# Replacing residues in a nanobody against a transglycosylase SLT domain protein

The target is a transglycosylase SLT domain protein from an uncultured archaeon.

Target sequence: MKKLLFVIFMLCSAAAWAQDIYDNAELVTGCPAWILRGIAGTESGYNPAAVGDDGISVGMFQINERYHDERARKYGEYNPYNSEQAVLIAGYIMADNIRRLSDILDAIAAYRQGVTGVRKHGRTEWYVNKVYKYGVKKYHE

Starting nanobody, numbered sequentially: DVQLQASGGGSVQAGGSLRLSCVASQNLTDDNPMGWYRQVPGSQRERVALILNGKTYYAGSVEGRFTISRDNAKNSIYLQMNNLKPEDSAVYYCRAYSDRSYWGQGTQVTVSS

The predicted pose of the binder on its target:
Amino acid sequence: MKKLLFVIFMLCSAAAWAQDIYDNAELVTGCPAWILRGIAGTESGYNPAAVGDDGISVGMFQINERYHDERARKYGEYNPYNSEQAVLIAGYIMADNIRRLSDILDAIAAYRQGVTGVRKHGRTEWYVNKVYKYGVKKYHE
Amino acid sequence: DVQLQASGGGSVQAGGSLRLSCVASQNLTDDNPMGWYRQVPGSQRERVALILNGKTYYAGSVEGRFTISRDNAKNSIYLQMNNLKPEDSAVYYCRAYSDRSYWGQGTQVTVSS
């Protein structure tokens, strides 16, 4: 009984170990993996070396480096050009958006606009549609 | 771990030039992003310049005046700062990305009017 449970635990750990970075980020942060895939596609076309906003938004998830020191204090030092690390940061940002907004589509838009921007101006529909397209439609095609 | 040593700061008159240097303790390649940040007291560090895969990026306030460059043989980046202005006065930090992000110690730049 204990040996069988130990083997099952080791096999489950190995299987979890083989999950993609989006599935792992969902397990760690609670943000649905399809949202993270959608953000990666929308923000950079899955390019870990992408640089936008004159060098301020970087990596596959276009992490805003203005907030790096604050995030590093909270989550540990990270490299936003490393997609395994960046997906966790994006997941934590999204988990906060989901907690603060009652509508998941608003939370997705807040990745681009911030929570305050969505509350003041409503969500950017083209952004949400593109996240859904990359995270659901293109992923399953 | 990567250690970064920044140097070349000092005091200059407005319109003058300085060149900052930053040496990394490990061999980094062009696909390891490196850059310069600056900080005035009471503010967060702000990006000044970034170099990645031979491409350079600048804050709008320094574009055309500052030039980042890289010498992989010396494990170094540089910041050539021309036509310096009093608002460029700050502590300048170099940064490198490898397994994680690393910061150098700052070097003070002071520009007098």
């Amino acid at each position: 009984m204990k040996k069988l449970l130990f083997v099952i635990f080791m096999l489950c750990s190995a299987a979890a170990w083989a999950q993609d970075i989006y599935d792992n980020a969902e397990l760690v942060t609670g943000c649905p993996a399809w949202i993270l895939r959608g953000i990666a596609g929308t923000e950079s076309g899955y390019n870990p070396a992408a640089v936008g906003d004159d060098g301020i938004s970087v990596g596959m998830f276009q992490i805003n480096e203005r907030y790096h020191d604050e995030r590093a204090r909270k989550y540990g030092e990270y490299n936003p050009y490393n997609s395994e690390q960046a997906v966790l940061i994006a997941g934590y940002i999204m988990a906060d958006n989901i907690r603060r907004l009652s509508d998941i589509l608003d939370a997705i838009a807040a990745y681009r606009q911030g929570v305050t921007g969505v509350r003041k101006h409503g969500r950017t529909e083209w952004y949400v549609n593109k996240v859904y397209k990359y995270g659901v439609k293109k992923y399953h095609e | 771990d990567v250690q970064l040593q920044a140097s070349g700061g000092g005091s200059v008159q407005a319109g003058g030039s300085l060149r900052l240097s930053c040496v990394a303790s490990q061999n980094l390649t062009d696909d390891n992003p490196m850059g310069w940040y600056r900080q005035v007291p009471g503010s967060q560090r702000e990006r000044v310049a970034l170099i990645l895969n031979g491409k350079t990026y600048y804050a709008g306030s320094v574009e055309g005046r500052f030039t980042i460059s890289r010498d992989n043989a010396k494990n170094s980046i540089y910041l050539q700062m021309n036509n310096l202005k009093p608002e460029d006065s700050a502590v300048y930090y170099c940064r490198a990305y490898s397994d994680r992000s690393y910061w150098g110690q700052g070097t003070q730049v002071t520009v007098s009017s």

Every structure here, and every gain or loss in affinity, is a computational estimate rather than a measurement.

## P33I

What happens when isoleucine replaces P33 in the nanobody's CDR1 loop? Predicted affinity falls sharply against the starting design, our first template. The proline rests against target Y81, while the variant cannot be placed on the target with confidence. The proline ring may both fit that aromatic surface and hold the loop in shape.

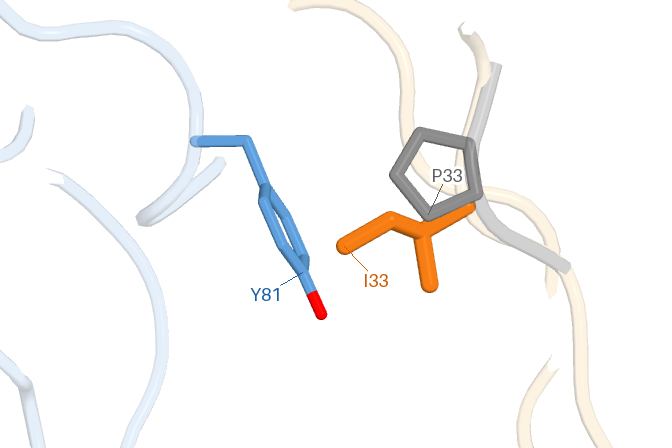
P33I beside target Y81, laid onto the template's pose, with the old side chain gray, the new one orange and the target blue. The close-ups each come from a single predicted structure, whose polar contacts are dashed; the text goes by what most predictions agree on, which may be fewer bonds.

## D30G and Y57H

How does D30G in CDR1 fare with Y57H in CDR2? The pair is strongly disfavored by the calculation. In the template, D30 has no lasting target contact and Y57 lies against target V51. The variant has no reliable binding geometry, which could reflect a looser loop, a smaller ring or both.

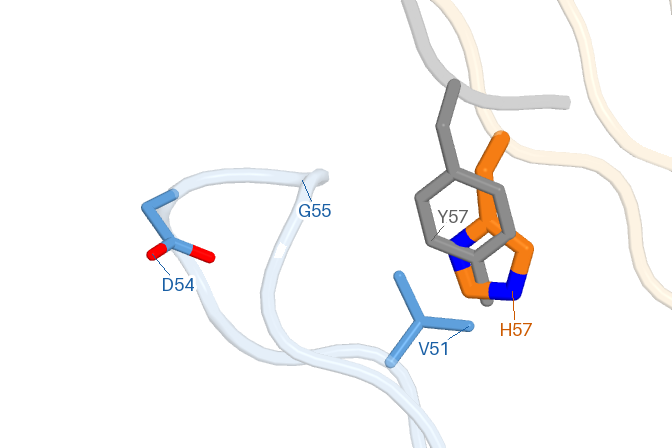
Y57H with target V51, D54 and G55.

## L52T and Y58M

What do L52T and Y58M do in CDR2? Predicted affinity rises, and this variant becomes the template. Binder L52 sat against target A49 and Y81, whereas the smaller, more polar threonine only brushes target V51. Binder position 58 grazes target D54 both before and after. These contacts do not explain the gain, and neither replacement can be credited alone.

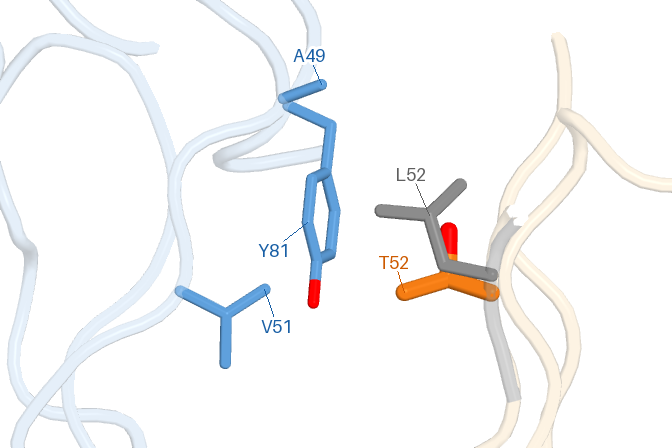
L52T with target A49, V51 and Y81.

## P33F and S101N

What if P33F in CDR1 accompanies S101N in CDR3? The calculation strongly disfavors the variant. The template's P33 meets target Y81, and its S101 hydrogen-bonds to target E77. Both replacements add bulk where the fit may be close, though the modelled complex is too uncertain to show their contacts.

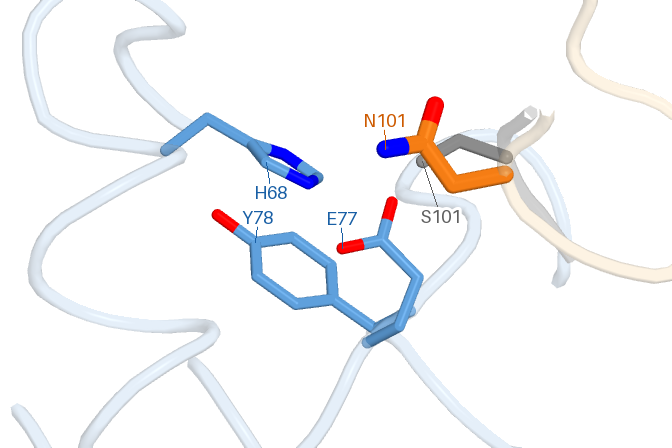
S101N laid onto the template's pose, with target H68, E77 and Y78.

## Y97L and S98N

How does CDR3 respond to Y97L and S98N? Predicted affinity falls. Binder Y97 hydrogen-bonds to target E65 and lies across target N79, P80 and Y81. Leucine still reaches N79 and Y81 but loses the other two, and binder R95 stops packing against target H68.

Binder position 98 keeps its hydrogen bond to target N79, which comes from the backbone and needs no particular side chain. That makes the loss of the tyrosine the likelier cause.

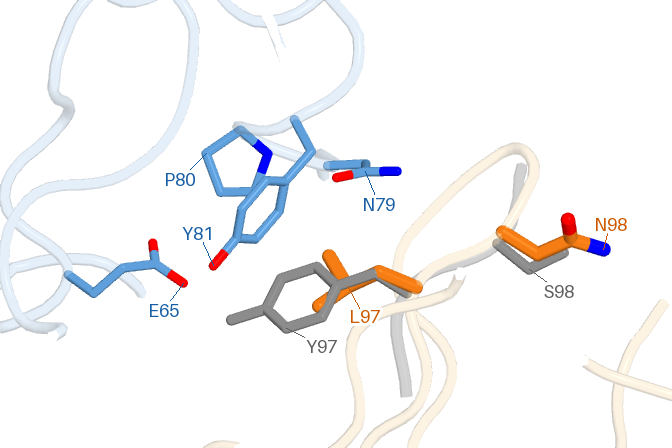
Y97L and S98N with target E65, N79, P80 and Y81.

## Y97V

What does Y97V do on its own? Predicted affinity falls steeply, and no dependable placement emerges. Valine is short and branched, so it probably cannot cover the target's N79–Y81 loop as the tyrosine ring does.

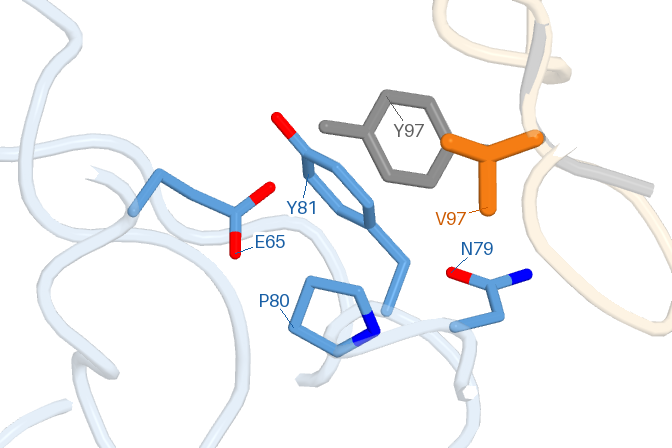
Y97V laid onto the template's pose, with target E65, N79, P80 and Y81.

## T52V and Y97D

What comes of pairing T52V with Y97D? This variant is heavily disfavored by the calculation, and its position on the target is unresolved. Valine is similar in size to binder T52, which only brushes target V51. Aspartate is the more drastic change, removing the ring and presumably bringing a negative charge near target E65, but the two effects are not separated.

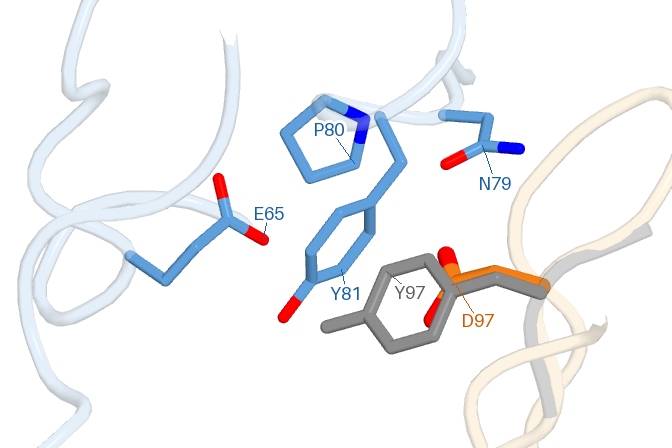
Y97D with target E65, N79, P80 and Y81.

## R95Y and S101M

How do R95Y and S101M fare in CDR3? There is a large fall in predicted affinity. Binder R95 forms a salt bridge with target E65 and both touches and hydrogen-bonds to target H68, while binder S101 bonds to target E77. The variant's contacts cannot be read reliably, but giving up a positive charge and a small hydrogen-bond donor seems a poor match for this acidic patch.

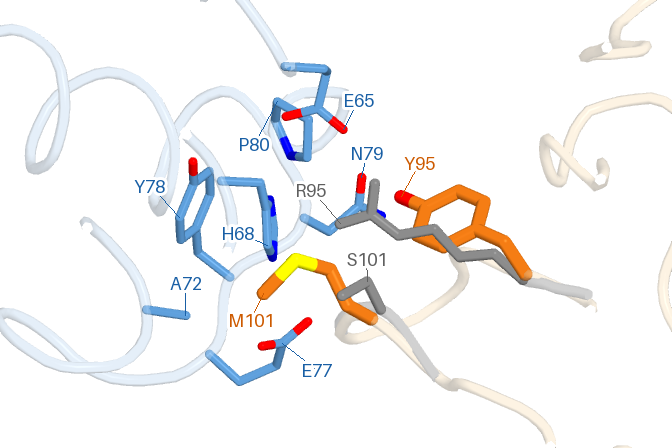
R95Y and S101M laid onto the template's pose, with target residues including E65, H68 and E77.

## Y97L and S98A

What if Y97L comes with S98A? Predicted affinity falls. Alanine keeps the backbone hydrogen bond to target N79. Leucine again misses target E65 and P80, and binder R95 again loses its packing against target H68. Seeing the same pattern with two different residues at 98 points toward the shared leucine.

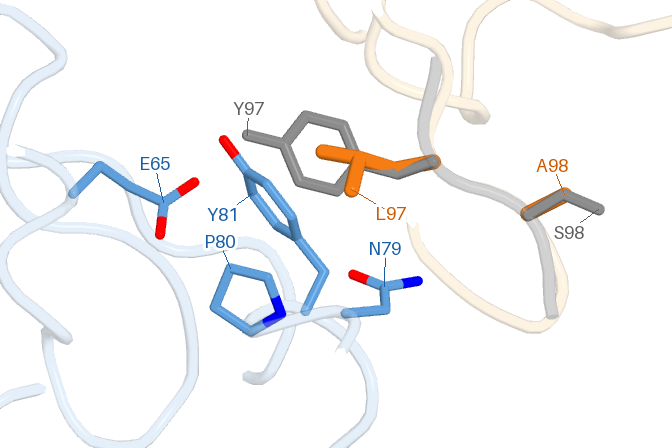
Y97L and S98A with target E65, N79, P80 and Y81.

## Y97L and D99H

And Y97L with D99H, also in CDR3? Predicted affinity falls a long way, with no trustworthy model of the complex. The template's D99 hydrogen-bonds to target Q85 through its backbone. The loss exceeds those of the other leucine variants, so histidine may add a cost, perhaps by altering the loop's shape.

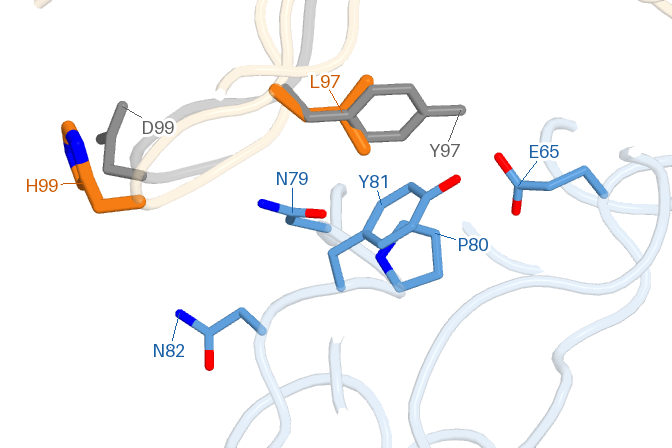
Y97L and D99H with target E65 and N79 through N82.

## M58R and R95A

What is the effect of M58R in CDR2 with R95A in CDR3? The calculation disfavors the pair by a wide margin and leaves the binding geometry uncertain. Alanine cannot reproduce the bonds from binder R95 to target E65 and H68. A new arginine at 58, where methionine only grazes target D54, apparently does not compensate.

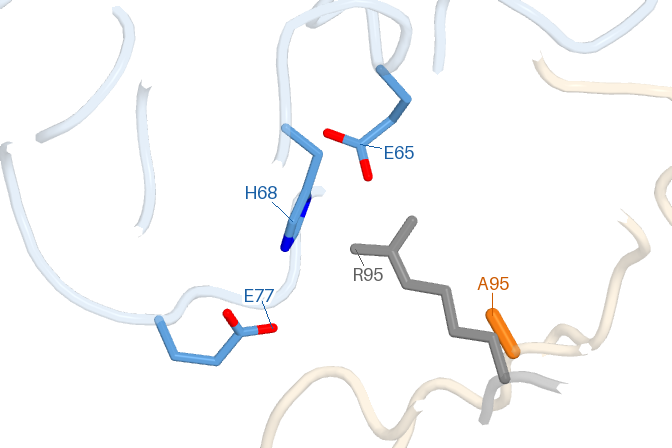
R95A with target E65, H68 and E77.

## N53I and Y57N

How does CDR2 take N53I with Y57N? Predicted affinity falls sharply. Binder N53 makes only glancing contact with target A49, but Y57 in this template spreads over target V51, D54 and G55. Losing that broad ring is a plausible cause, though the variant yields no clear complex and N53I may contribute.

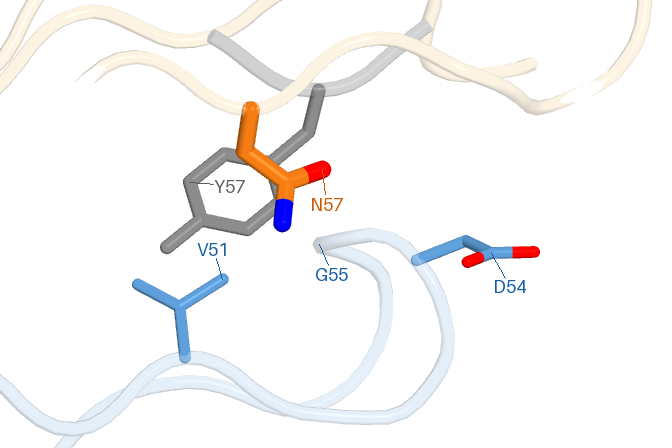
Y57N with target V51, D54 and G55.

## L50V

What happens when L50V shortens a CDR2 side chain by one carbon? It is strongly disfavored by the calculation. Binder L50 leans on target V51, and with valine the nanobody has no well-defined placement. Both residues are hydrophobic, so reach or branching probably matters here.

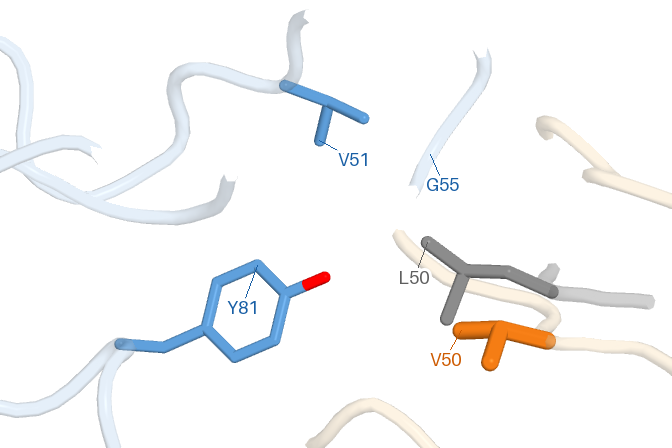
L50V with target V51, G55 and Y81.

## Y57H and Y97W

What about exchanging two tyrosines for other rings, with Y57H and Y97W? Predicted affinity falls greatly, and the new contacts are uncertain. Histidine may cover target V51, D54 and G55 less well, and tryptophan may be too large beside target N79–Y81. Y57H also appeared in an earlier large loss, so tryptophan cannot be judged separately.

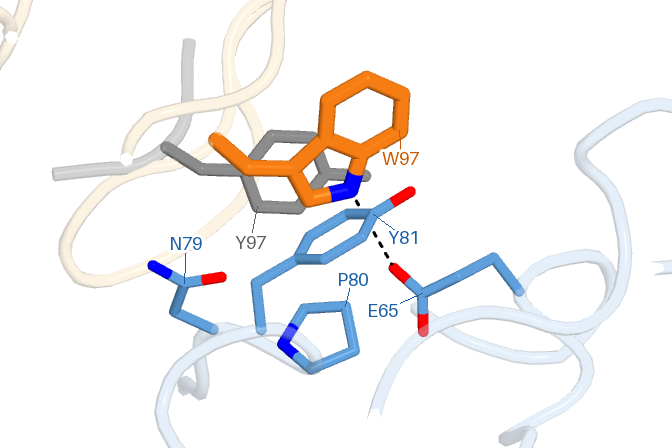
Y97W with target E65, N79, P80 and Y81.

## S101N

How does S101N fare alone? The calculation strongly disfavors it. Like serine, asparagine touches and hydrogen-bonds to target E77, and it even adds a bond to target H68. The contacts do not account for the loss, and they show that an extra hydrogen bond need not raise predicted affinity.

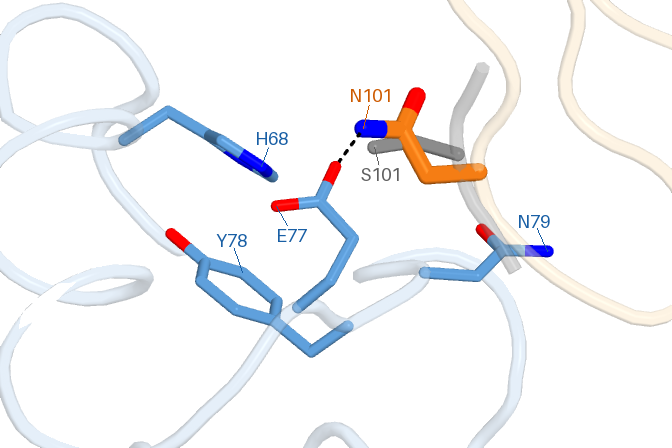
S101N with target H68, E77, Y78 and N79.

## Y97F

What if Y97F removes just the tyrosine's hydroxyl? Predicted affinity rises, and the replacement joins the template. Phenylalanine gives up the hydrogen bond to target E65 but stays against target N79, P80 and Y81. Nearby, binder D99 gains a backbone hydrogen bond to target N82, and binder S101 gains contact with target N79.

Taken with the leucine and valine variants, this suggests that the six-membered ring is what counts. Without the hydroxyl, CDR3 may settle more snugly against the target loop.

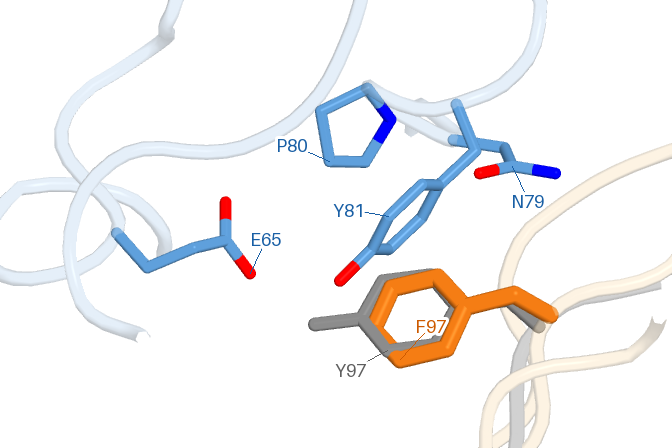
Y97F with target E65, N79, P80 and Y81.

## T56I and R100S

What follows from T56I in CDR2 and R100S in CDR3? The pair is favored by the calculation, and both replacements are kept. Binder position 56 has no persistent target contact either way, and position 100 only skims target N79 and Q85 before and after. The contacts reveal neither why the pair helps nor which member is responsible.

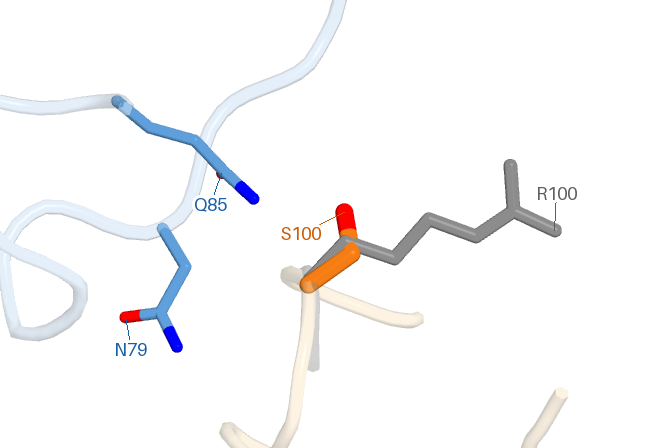
R100S with target N79 and Q85.

## L52T, T56I, Y58M, Y97F and R100S together

The best design carries these five replacements. Its predicted affinity is far above that of the starting nanobody, and its interface is modelled with confidence.

Final sequence: DVQLQASGGGSVQAGGSLRLSCVASQNLTDDNPMGWYRQVPGSQRERVALITNGKIYMAGSVEGRFTISRDNAKNSIYLQMNNLKPEDSAVYYCRAFSDSSYWGQGTQVTVSS

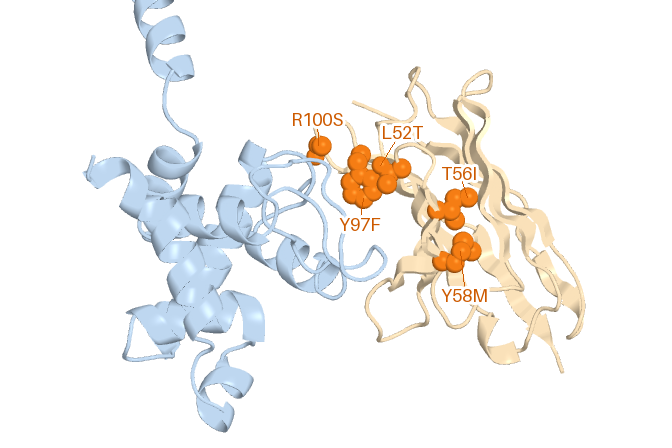
The final complex, with the target pale blue, the binder pale orange and the side chains that differ from the start as orange spheres.

## What this target wants from a binder

The predictions favor rings against the target's loops. Phenylalanine is the best residue tried at binder position 97, covering target N79, P80 and Y81. Proline is preferred at 33, beside target Y81, and tyrosine at 57, across target V51, D54 and G55, although Y57 was only replaced in pairs. Leucine is favored over valine at 50.

They also favor positive charges and hydrogen-bond donors facing the target's acidic residues. In the final model, binder R95 forms salt bridges with target E65 and E77 and bonds to H68, while binder S101 and W103 hydrogen-bond to target E77. The unchanged nanobody framework takes part too, with Q44 and R45 meeting target D69 and R47 bonding to the backbone of target D54 and G55.

Binder S98 and D99 hold target N79, N82 and Q85 through backbone bonds, so the shape of CDR3 is probably worth preserving. The paired gains come at binder positions 52, 56, 58 and 100, which end up touching the target lightly or not at all.

The calculations argue against aliphatic or acidic residues at 97, bulkier ones at 33 or 101, smaller ones at 50 or 57, and the loss of arginine at 95.